Interviewer: This site on the transcriptional activator BadR mixes greasy leucines and tyrosines with arginines, lysines and small polar groups. How can one minibinder satisfy them all?

The target is: MMARDPASDPPDYRKDETRLWLSVLDVYNFVYREVNRQLKEQTGISVSKFDVMAQLARYPEGLSMGDLSTRLKVSNGNVSGLVNRLRKEELVDKSMSADDRRSFVAVLTPAGRQRFEEAAALHADVLAKCFGHLDSDRLGETTAMLKSIIKSPSGKAPADND

The 80-residue starting binder is: MKLDPEQRKMAIILMDHEMNQFLRKVFDKHGEEFSPELKKEAEEFLQEMIAEYKKYGFSEEFVRKKFEESTAEIHDRMFG

This is the structural model for those sequences.
């Protein structure tokens, strides 16, 4: 059953690796929450709608529901729902592909492109404010450090036993 | 188990992350509506979270409130 001893040890939150991981999650959630709040308040679109529009801005020819689903890591059903809501707002067009009669391609309308550009500018402004207490040197150092973490699990050259 | 203030802060970060991961998955699976199936899965998850975090001194009320806030936030983010 569940732990019967209420004095069970907690996760080791004092380990440097654990604290680093949780600090990264904290920053991610803080920024994501601020971006969503500001986008909704000032442009009327959620982060999920913004993410769809950002993909479509990169691919002016359009993307299928399958492509969007894969790129955004969202089910086909929910992607279709997002696209349909964006179509109702006249920000996205959806048409059957001439080359694949079983798929639809979504594209930004001119209004959708304009709304996306406004939202993208706001998104950048929110990021600048979230990190505004850090100067350029600090931002550069932090970015470099984060990039070094993402390398392979062995991360560095193979160990040679020193 | 007693957590010092810094440990408690870290535990809340982990709790928030676990709740957000679950909520994204369950809303992606079931969609926007709070179907009986979604509600059942959510209550089961919440009970597991309450039991787990009670070990570290979090009240059921705190965990439940956090979950309710996260539910509203993730729902708005995904479907708003």
């Amino acid at each position: 059953m569940m732990a019967r001893d209420p004095a069970s040890d907690p996760p080791d939150y004092r380990k440097d690796e654990t604290r680093l991981w949780l600090s990264v999650l904290d920053v991610y959630n803080f920024v994501y929450r601020e971006v969503n709040r500001q986008l909704k308040e000032q442009t009327g679109i959620s982060v999920s709608k913004f993410d769809v529009m950002a993909q479509l801005a990169r691919y002016p020819e359009g993307l299928s529901m399958g492509d969007l689903s894969t790129r955004l890591k969202v089910s086909n059903g929910n992607v279709s729902g997002l696209v349909n809501r964006l179509r109702k707002e006249e920000l996205v067009d959806k048409s059957m592909s001439a080359d694949d009669r079983r798929s639809f391609v979504a594209v930004l309308t001119p209004a959708g492109r304009q709304r996306f550009e406004e939202a993208a500018a706001l998104h950048a402004d929110v990021l600048a404010k979230c990190f505004g207490h850090l100067d350029s040197d600090r931002l550069g150092e932090t970015t470099a450090m984060l990039k070094s973490i993402i390398k392979s699990p062995s991360g560095k050259a193979p160990a040679d036993n020193d | 188990m007693k957590l010092d203030p810094e440990q408690r802060k870290m535990a809340i970060i982990l709790m928030d992350h676990e709740m957000n991961q679950f909520l994204r998955k369950v809303f992606d699976k079931h969609g926007e509506e709070f179907s009986p199936e979604l509600k059942k899965e959510a209550e089961e998850f919440l009970q597991e979270m309450i039991a787990e975090y009670k070990k570290y001194g979090f009240s059921e009320e705190f965990v439940r409130k956090k979950f309710e806030e996260s539910t509203a936030e993730i729902h708005d983010r995904m479907f708003g």

Designer: Every structure and effect here is computed, from a model's assessment of the interface, rather than measured. Each round alters the parent, the best design so far. Swapped residues are the binder's, and the partners they touch are BadR's.

Interviewer: Met10, in the first helix, rests against Tyr13 and Leu22. What does methionine 10 to glutamine do?

Designer: Predicted binding hardly moves, so the parent stays. Glutamine touches the same pair, suggesting that this spot tolerates a polar tip.

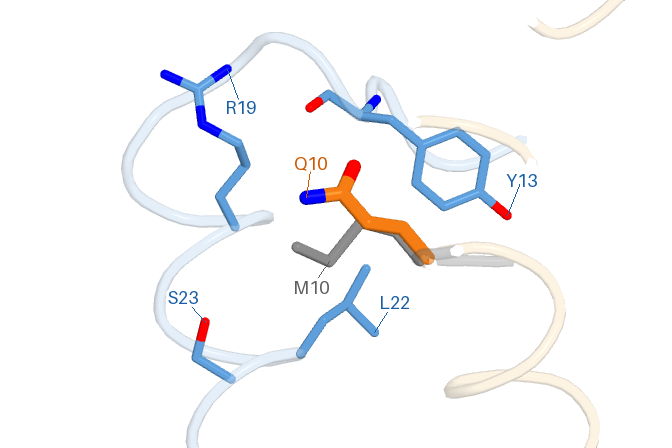
Methionine 10 (gray) to glutamine (orange), with target Tyr13 and Leu22 (blue). The close-ups each come from a single predicted structure, whose polar contacts are dashed; the text counts only contacts that most of the models share.

Interviewer: In the third helix, Arg77 lies against Tyr32 and Asn36, its backbone hydrogen-bonded to Ser48. And arginine 77 to glutamine?

Designer: A predicted gain, and the new parent. Glutamine keeps those contacts, adding Val47 and a backbone-to-backbone hydrogen bond with Ser48. A neutral amide of this length probably fits better beside the target's positive Arg33.

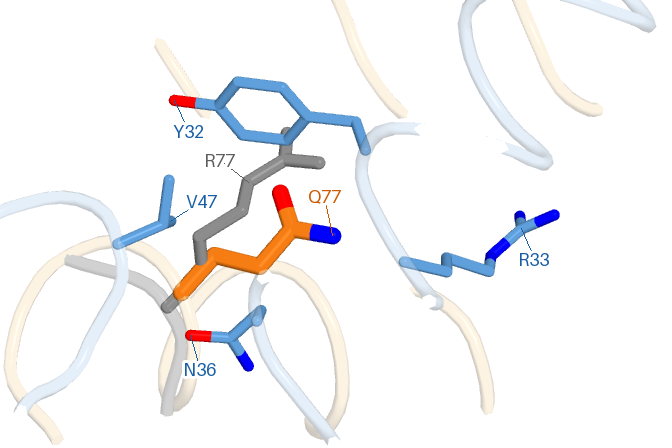
Arginine 77 to glutamine, with target Tyr32, Arg33, Asn36 and Val47.

Interviewer: Take leucine 3 to tyrosine, glutamine 7 to glutamate, methionine 10 to glutamine and aspartate 76 to serine. Leu3 has no stable partner, Gln7 and Met10 touch Tyr13, and Asp76 bonds to Asn36 and Lys40.

Designer: Together they are predicted to boost binding, and all four carry forward. Tyr3 joins Glu7 and Gln10 around target Tyr13, while Ser76 hydrogen-bonds to Asn36 and Lys40, giving up a salt bridge. Fuller packing may help, but no swap is isolated.

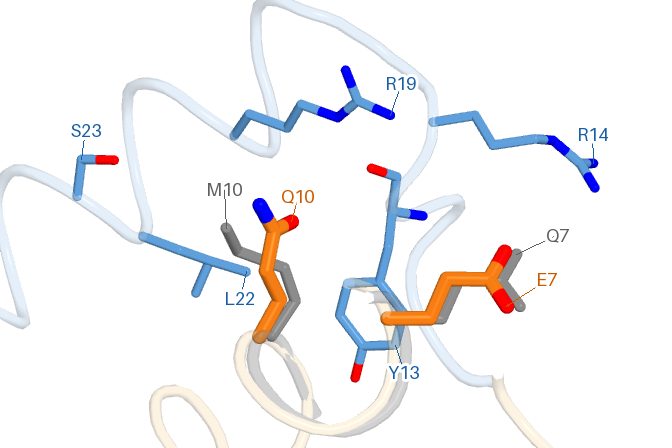
Methionine 10 to glutamine and glutamine 7 to glutamate, with target Tyr13, Arg14 and Leu22.

Interviewer: What about glutamine 10 to phenylalanine, arginine 24 to glutamine, phenylalanine 27 to arginine and glutamate 32 to glutamine? Gln10 touches Tyr13 and Leu22, Arg24 grazes Tyr32, Phe27 grazes Asn78, and Glu32 pairs with Arg85.

Designer: A large predicted loss, with no reliable placement of the binder. Removing the Arg85 salt bridge could contribute.

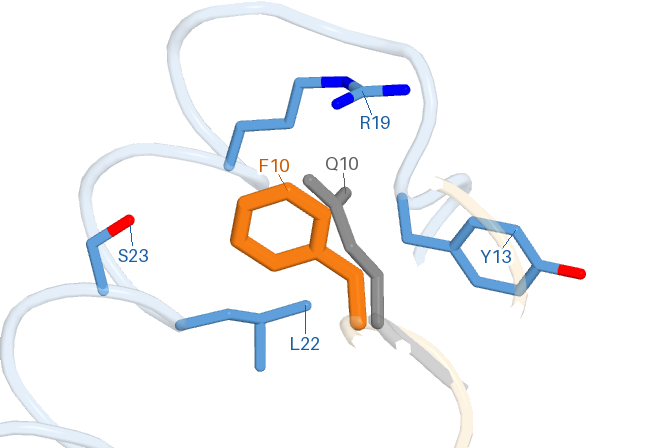
Glutamine 10 to phenylalanine, with target Tyr13 and Leu22.

Interviewer: Tyr56, in a loop, leans on Pro10. What follows from tyrosine 56 to proline?

Designer: Essentially no predicted change, and the parent stands. Proline makes no lasting contact, so that packing seems dispensable.

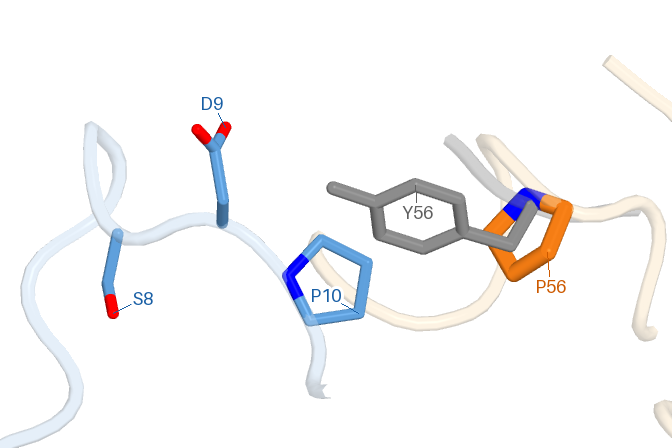
Tyrosine 56 to proline, with target Ser8, Asp9 and Pro10.

Interviewer: Consider glutamine 10 to aspartate, leucine 14 to phenylalanine, glutamate 52 to asparagine and methionine 78 to valine. Gln10 and Leu14 share Leu22, Leu14 also meets Pro11, Glu52 brushes Ser8, and Met78 brushes Ser48, Leu82 and Arg85.

Designer: This variant is predicted to bind far more weakly. Asp10 keeps its neighbors and Phe14 adds Tyr13, so the contacts leave the drop unexplained.

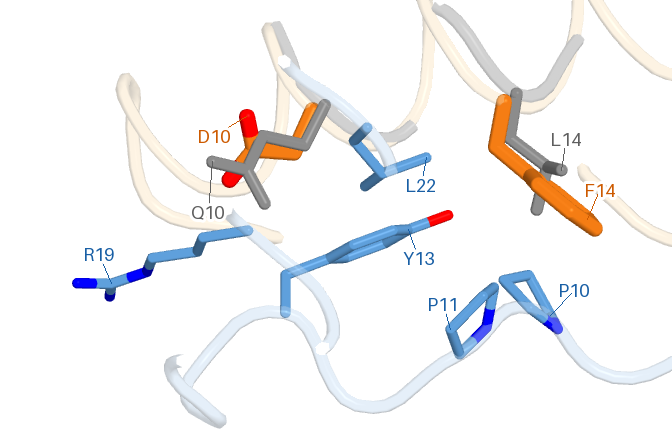
Leucine 14 to phenylalanine and glutamine 10 to aspartate, with target Pro11, Tyr13 and Leu22.

Interviewer: Asp28, late in the first helix, touches Val74 and hydrogen-bonds to Ser75 and Asn78; Glu52 skims Ser8. How do aspartate 28 to glycine and glutamate 52 to aspartate fare?

Designer: They are predicted to diminish binding sharply. Asp52 gains a salt bridge with Arg4, but Gly28 loses the hydrogen bonds. That lost network is the likelier cause, though the swaps come together.

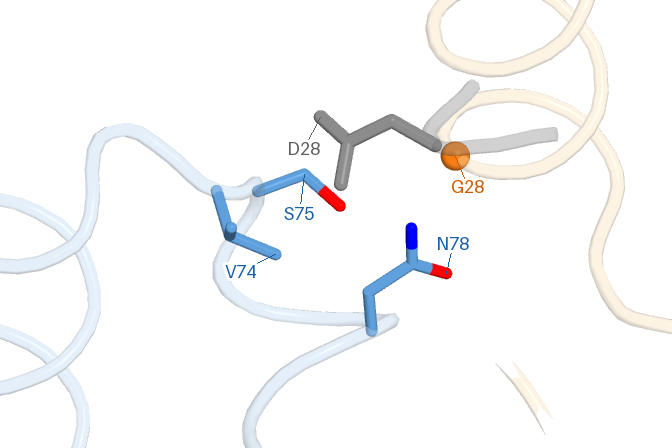
Aspartate 28 to glycine, with target Val74, Ser75 and Asn78.

Interviewer: And glutamine 10 to glutamate, lysine 29 to glutamine, glutamate 52 to tyrosine and phenylalanine 79 to tyrosine? Gln10 meets Tyr13 and Leu22, Lys29 is free, Glu52 skims Ser8, and Phe79 rests on Arg85.

Designer: The predicted loss is large. Glu10 trades Tyr13 for a salt bridge with Arg19, Tyr52 finds no partner, and Tyr79 only grazes Arg85 and Asn78. Lost packing may outweigh the new charge pair.

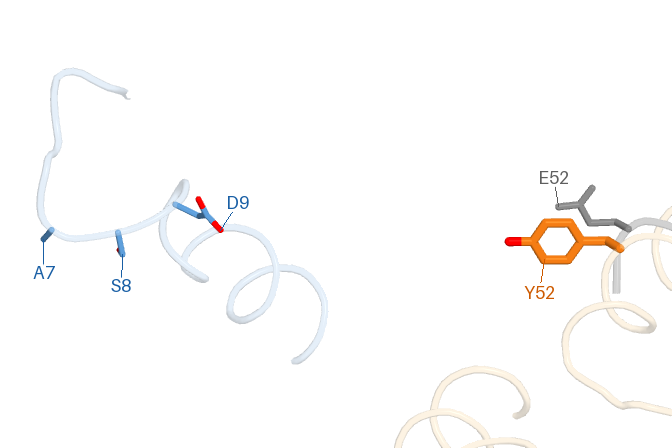
Glutamate 52 to tyrosine, with target Ala7, Ser8 and Asp9.

Interviewer: Now glutamine 10 to arginine, tyrosine 56 to glutamate, glutamine 77 to asparagine and methionine 78 to leucine. Beforehand, Gln10 touches Tyr13 and Leu22, Tyr56 touches Pro10, Gln77 spans Tyr32, Asn36, Val47 and Ser48, and Met78 brushes Ser48.

Designer: A predicted loss. Glu56 pairs with Arg4 and Leu78's backbone bonds to Ser48, but Asn77 retains only Asn36, and Arg10 approaches the positive Arg19. Shorter reach and repulsion are both plausible causes.

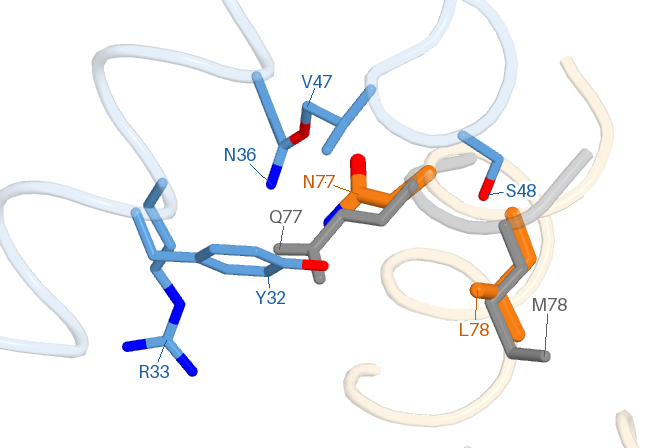
Glutamine 77 to asparagine and methionine 78 to leucine, with target Tyr32, Asn36 and Ser48.

Interviewer: Ala11 sits against Tyr13. What comes of alanine 11 to tyrosine?

Designer: It is predicted to diminish binding. The ring lies on Pro10 instead, and binder Tyr3 loses target Tyr13. A small residue here probably lets its neighbors close around that target ring.

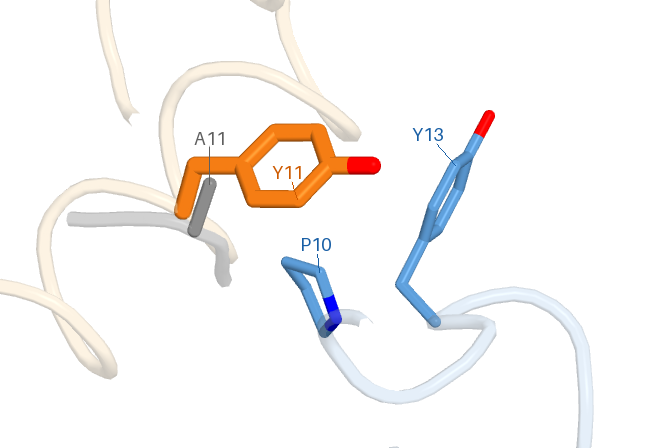
Alanine 11 to tyrosine, with target Pro10 and Tyr13.

Interviewer: What of histidine 17 to tyrosine, glutamate 52 to methionine, glutamine 77 to methionine and glycine 80 to leucine? His17 touches Leu25, Glu52 skims Ser8, Gln77 reaches Val47, and Gly80's backbone bonds to Ser46 and Lys49.

Designer: Much weaker binding is predicted. Tyr17 keeps Leu25, but Met77 loses Val47, Leu80 bonds to Lys40 instead, and binder Ser76 loses its hydrogen bonds. The binder's tail appears to be unseated.

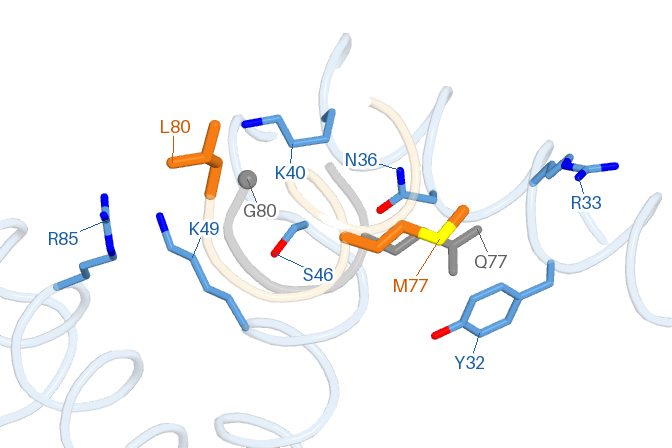
Glutamine 77 to methionine and glycine 80 to leucine, with target Tyr32, Lys40, Ser46 and Lys49.

Interviewer: And glutamine 77 to serine alone, given Gln77's contacts with Tyr32, Asn36, Val47 and Ser48?

Designer: That brings a steep predicted loss. Serine keeps the Ser48 bonds and hydrogen-bonds to Tyr32, but misses Asn36 and Val47, and binder Ser76 again lets go. Glutamine's reach seems to matter beyond its neutrality.

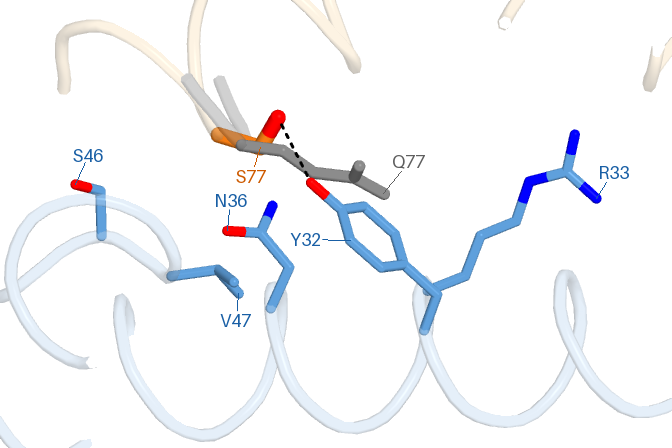
Glutamine 77 to serine, with target Tyr32, Asn36 and Val47.

Interviewer: Take tyrosine 3 to leucine, glutamine 10 to methionine, glutamate 33 to aspartate and serine 76 to aspartate. Tyr3 and Gln10 touch Tyr13, Glu33 is free, and Ser76 bonds to Asn36 and Lys40.

Designer: Predicted binding is about level, so the parent remains. Leu3 only grazes Tyr13, Met10 adds Arg19, and Asp76 regains the Lys40 salt bridge. Undoing three earlier swaps costs little, hinting that the retained Glu7 matters, without proving it.

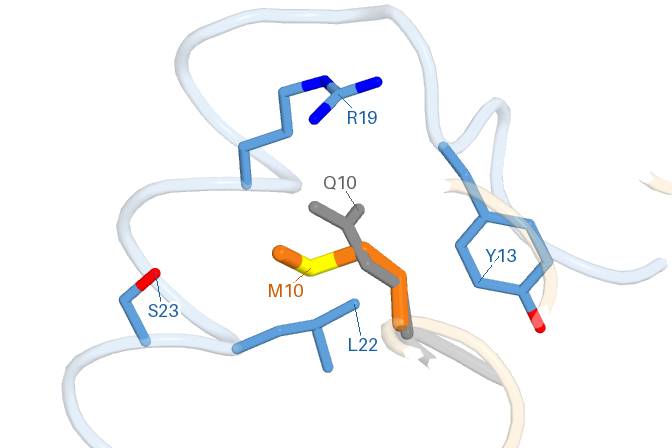
Glutamine 10 to methionine, with target Tyr13, Arg19 and Leu22.

Interviewer: Leu14 nestles against Pro11 and Leu22. What does leucine 14 to isoleucine do?

Designer: It is predicted to diminish binding greatly. Isoleucine keeps both and adds Tyr13, but binder Tyr3 and Ala11 lose that ring. Branching near the backbone may disturb the cluster. Phenylalanine also appears here in a losing set, so greasiness alone seems insufficient.

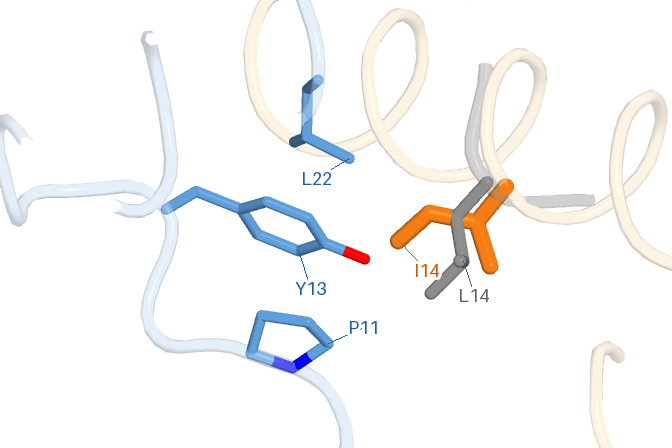
Leucine 14 to isoleucine, with target Pro11, Tyr13 and Leu22.

Interviewer: How about tyrosine 3 to phenylalanine, glycine 31 to tyrosine, glutamate 52 to lysine and serine 76 to arginine? Tyr3 meets Tyr13, Gly31 is free, Glu52 skims Ser8, and Ser76 holds Asn36 and Lys40.

Designer: A heavy predicted loss, with the complex too uncertain to read contacts from. Arginine near target Lys40 might be repelled, but any of these swaps could contribute.

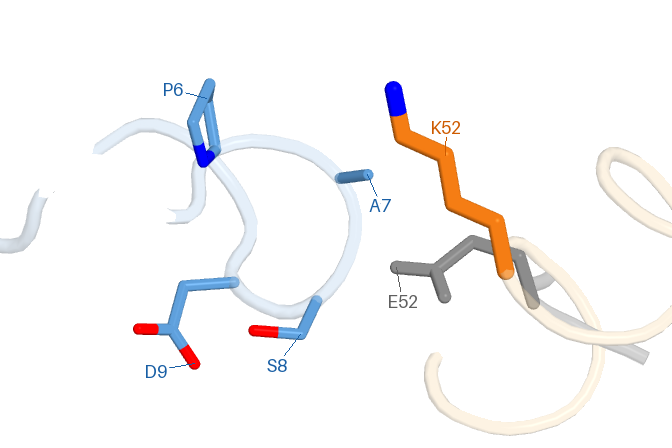
Glutamate 52 to lysine, with target Pro6, Ala7, Ser8 and Asp9.

Interviewer: Glu32 pairs with Arg85, and Gln77 lies among Tyr32, Asn36 and Val47. And glutamate 32 to aspartate with glutamine 77 to arginine?

Designer: The design is predicted to bind far more weakly, and its placement is unreliable. Arginine reverses an earlier gain, and the shorter acid may struggle to reach Arg85.

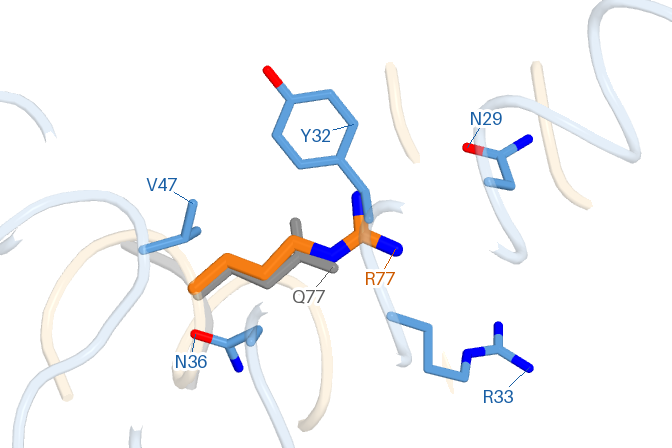
Glutamine 77 to arginine, with target Tyr32, Arg33, Asn36 and Val47.

Interviewer: Glu48, in the second helix, has no stable partner, and Tyr56 leans on Pro10. What about glutamate 48 to lysine with tyrosine 56 to proline?

Designer: This variant is predicted to bind more tightly and becomes the parent. Neither new residue holds the target, though binder Leu14 gains Trp21. Proline alone is neutral, which points to Lys48, by itself or with proline. The contacts do not show why.

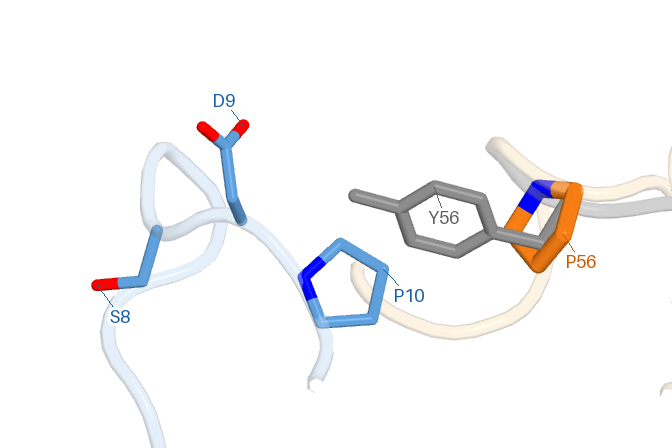
Tyrosine 56 to proline, with target Ser8, Asp9 and Pro10.

Interviewer: Gln21, in the first helix, makes no lasting target contact. What does glutamine 21 to proline do?

Designer: It causes a large predicted loss. Proline has no partner either, while binder Tyr3 loses Tyr13 and Leu14 loses Trp21. Lacking a backbone amide hydrogen, proline probably distorts the helix that positions these contacts.

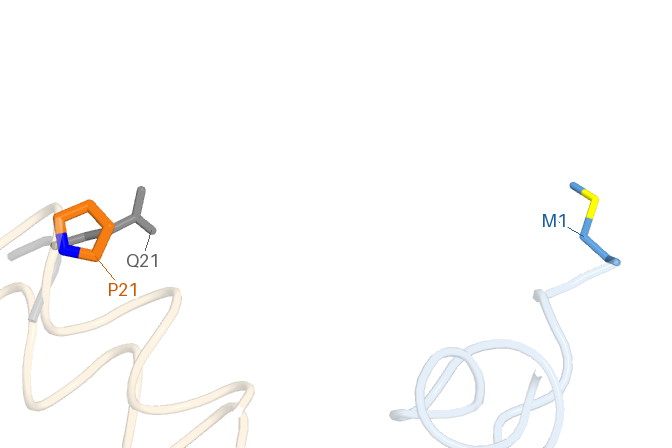
Glutamine 21 to proline, with target Met1.

Interviewer: Which design comes out best overall?

Designer: The one carrying Tyr3, Glu7, Gln10, Lys48, Pro56, Ser76 and Gln77. It is predicted to bind far more tightly than the start, with a confidently modelled interface.

Its sequence is: MKYDPEERKQAIILMDHEMNQFLRKVFDKHGEEFSPELKKEAEEFLQKMIAEYKKPGFSEEFVRKKFEESTAEIHSQMFG

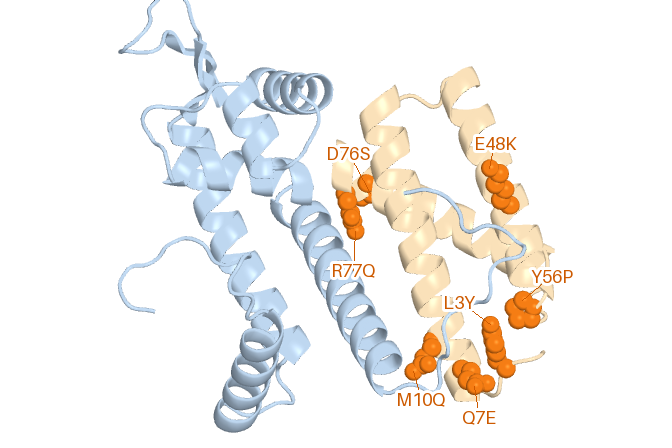
The final complex, with BadR pale blue, the binder pale orange and the changed side chains as orange spheres.

Interviewer: So what does BadR want from a binder?

Designer: The predictions favor an unbroken first helix fitted closely to target Tyr13 and Leu22, with a small alanine at 11 and leucine at 14. Nearby, binder Ile13 and His17 cover Leu22 and Leu25, and position 10 accepts methionine or glutamine. Acids suit the polar patches: Glu7 pairs with target Arg14, Glu32 with Arg85, and Asp28 hydrogen-bonds to Ser75 and Asn78.

At the binder's other end, they favor glutamine at 77, neutral and long enough to reach target Val47, with serine or aspartate at 76 and Gly80's backbone against target Ser46 and Lys49. They argue against bulk at 11, isoleucine at 14, proline at 21, and serine or arginine at 77. More tentatively, since the evidence comes from combined swaps, they disfavor removing the acids at 28 and 32 or placing positive charges beside BadR's arginines and lysines.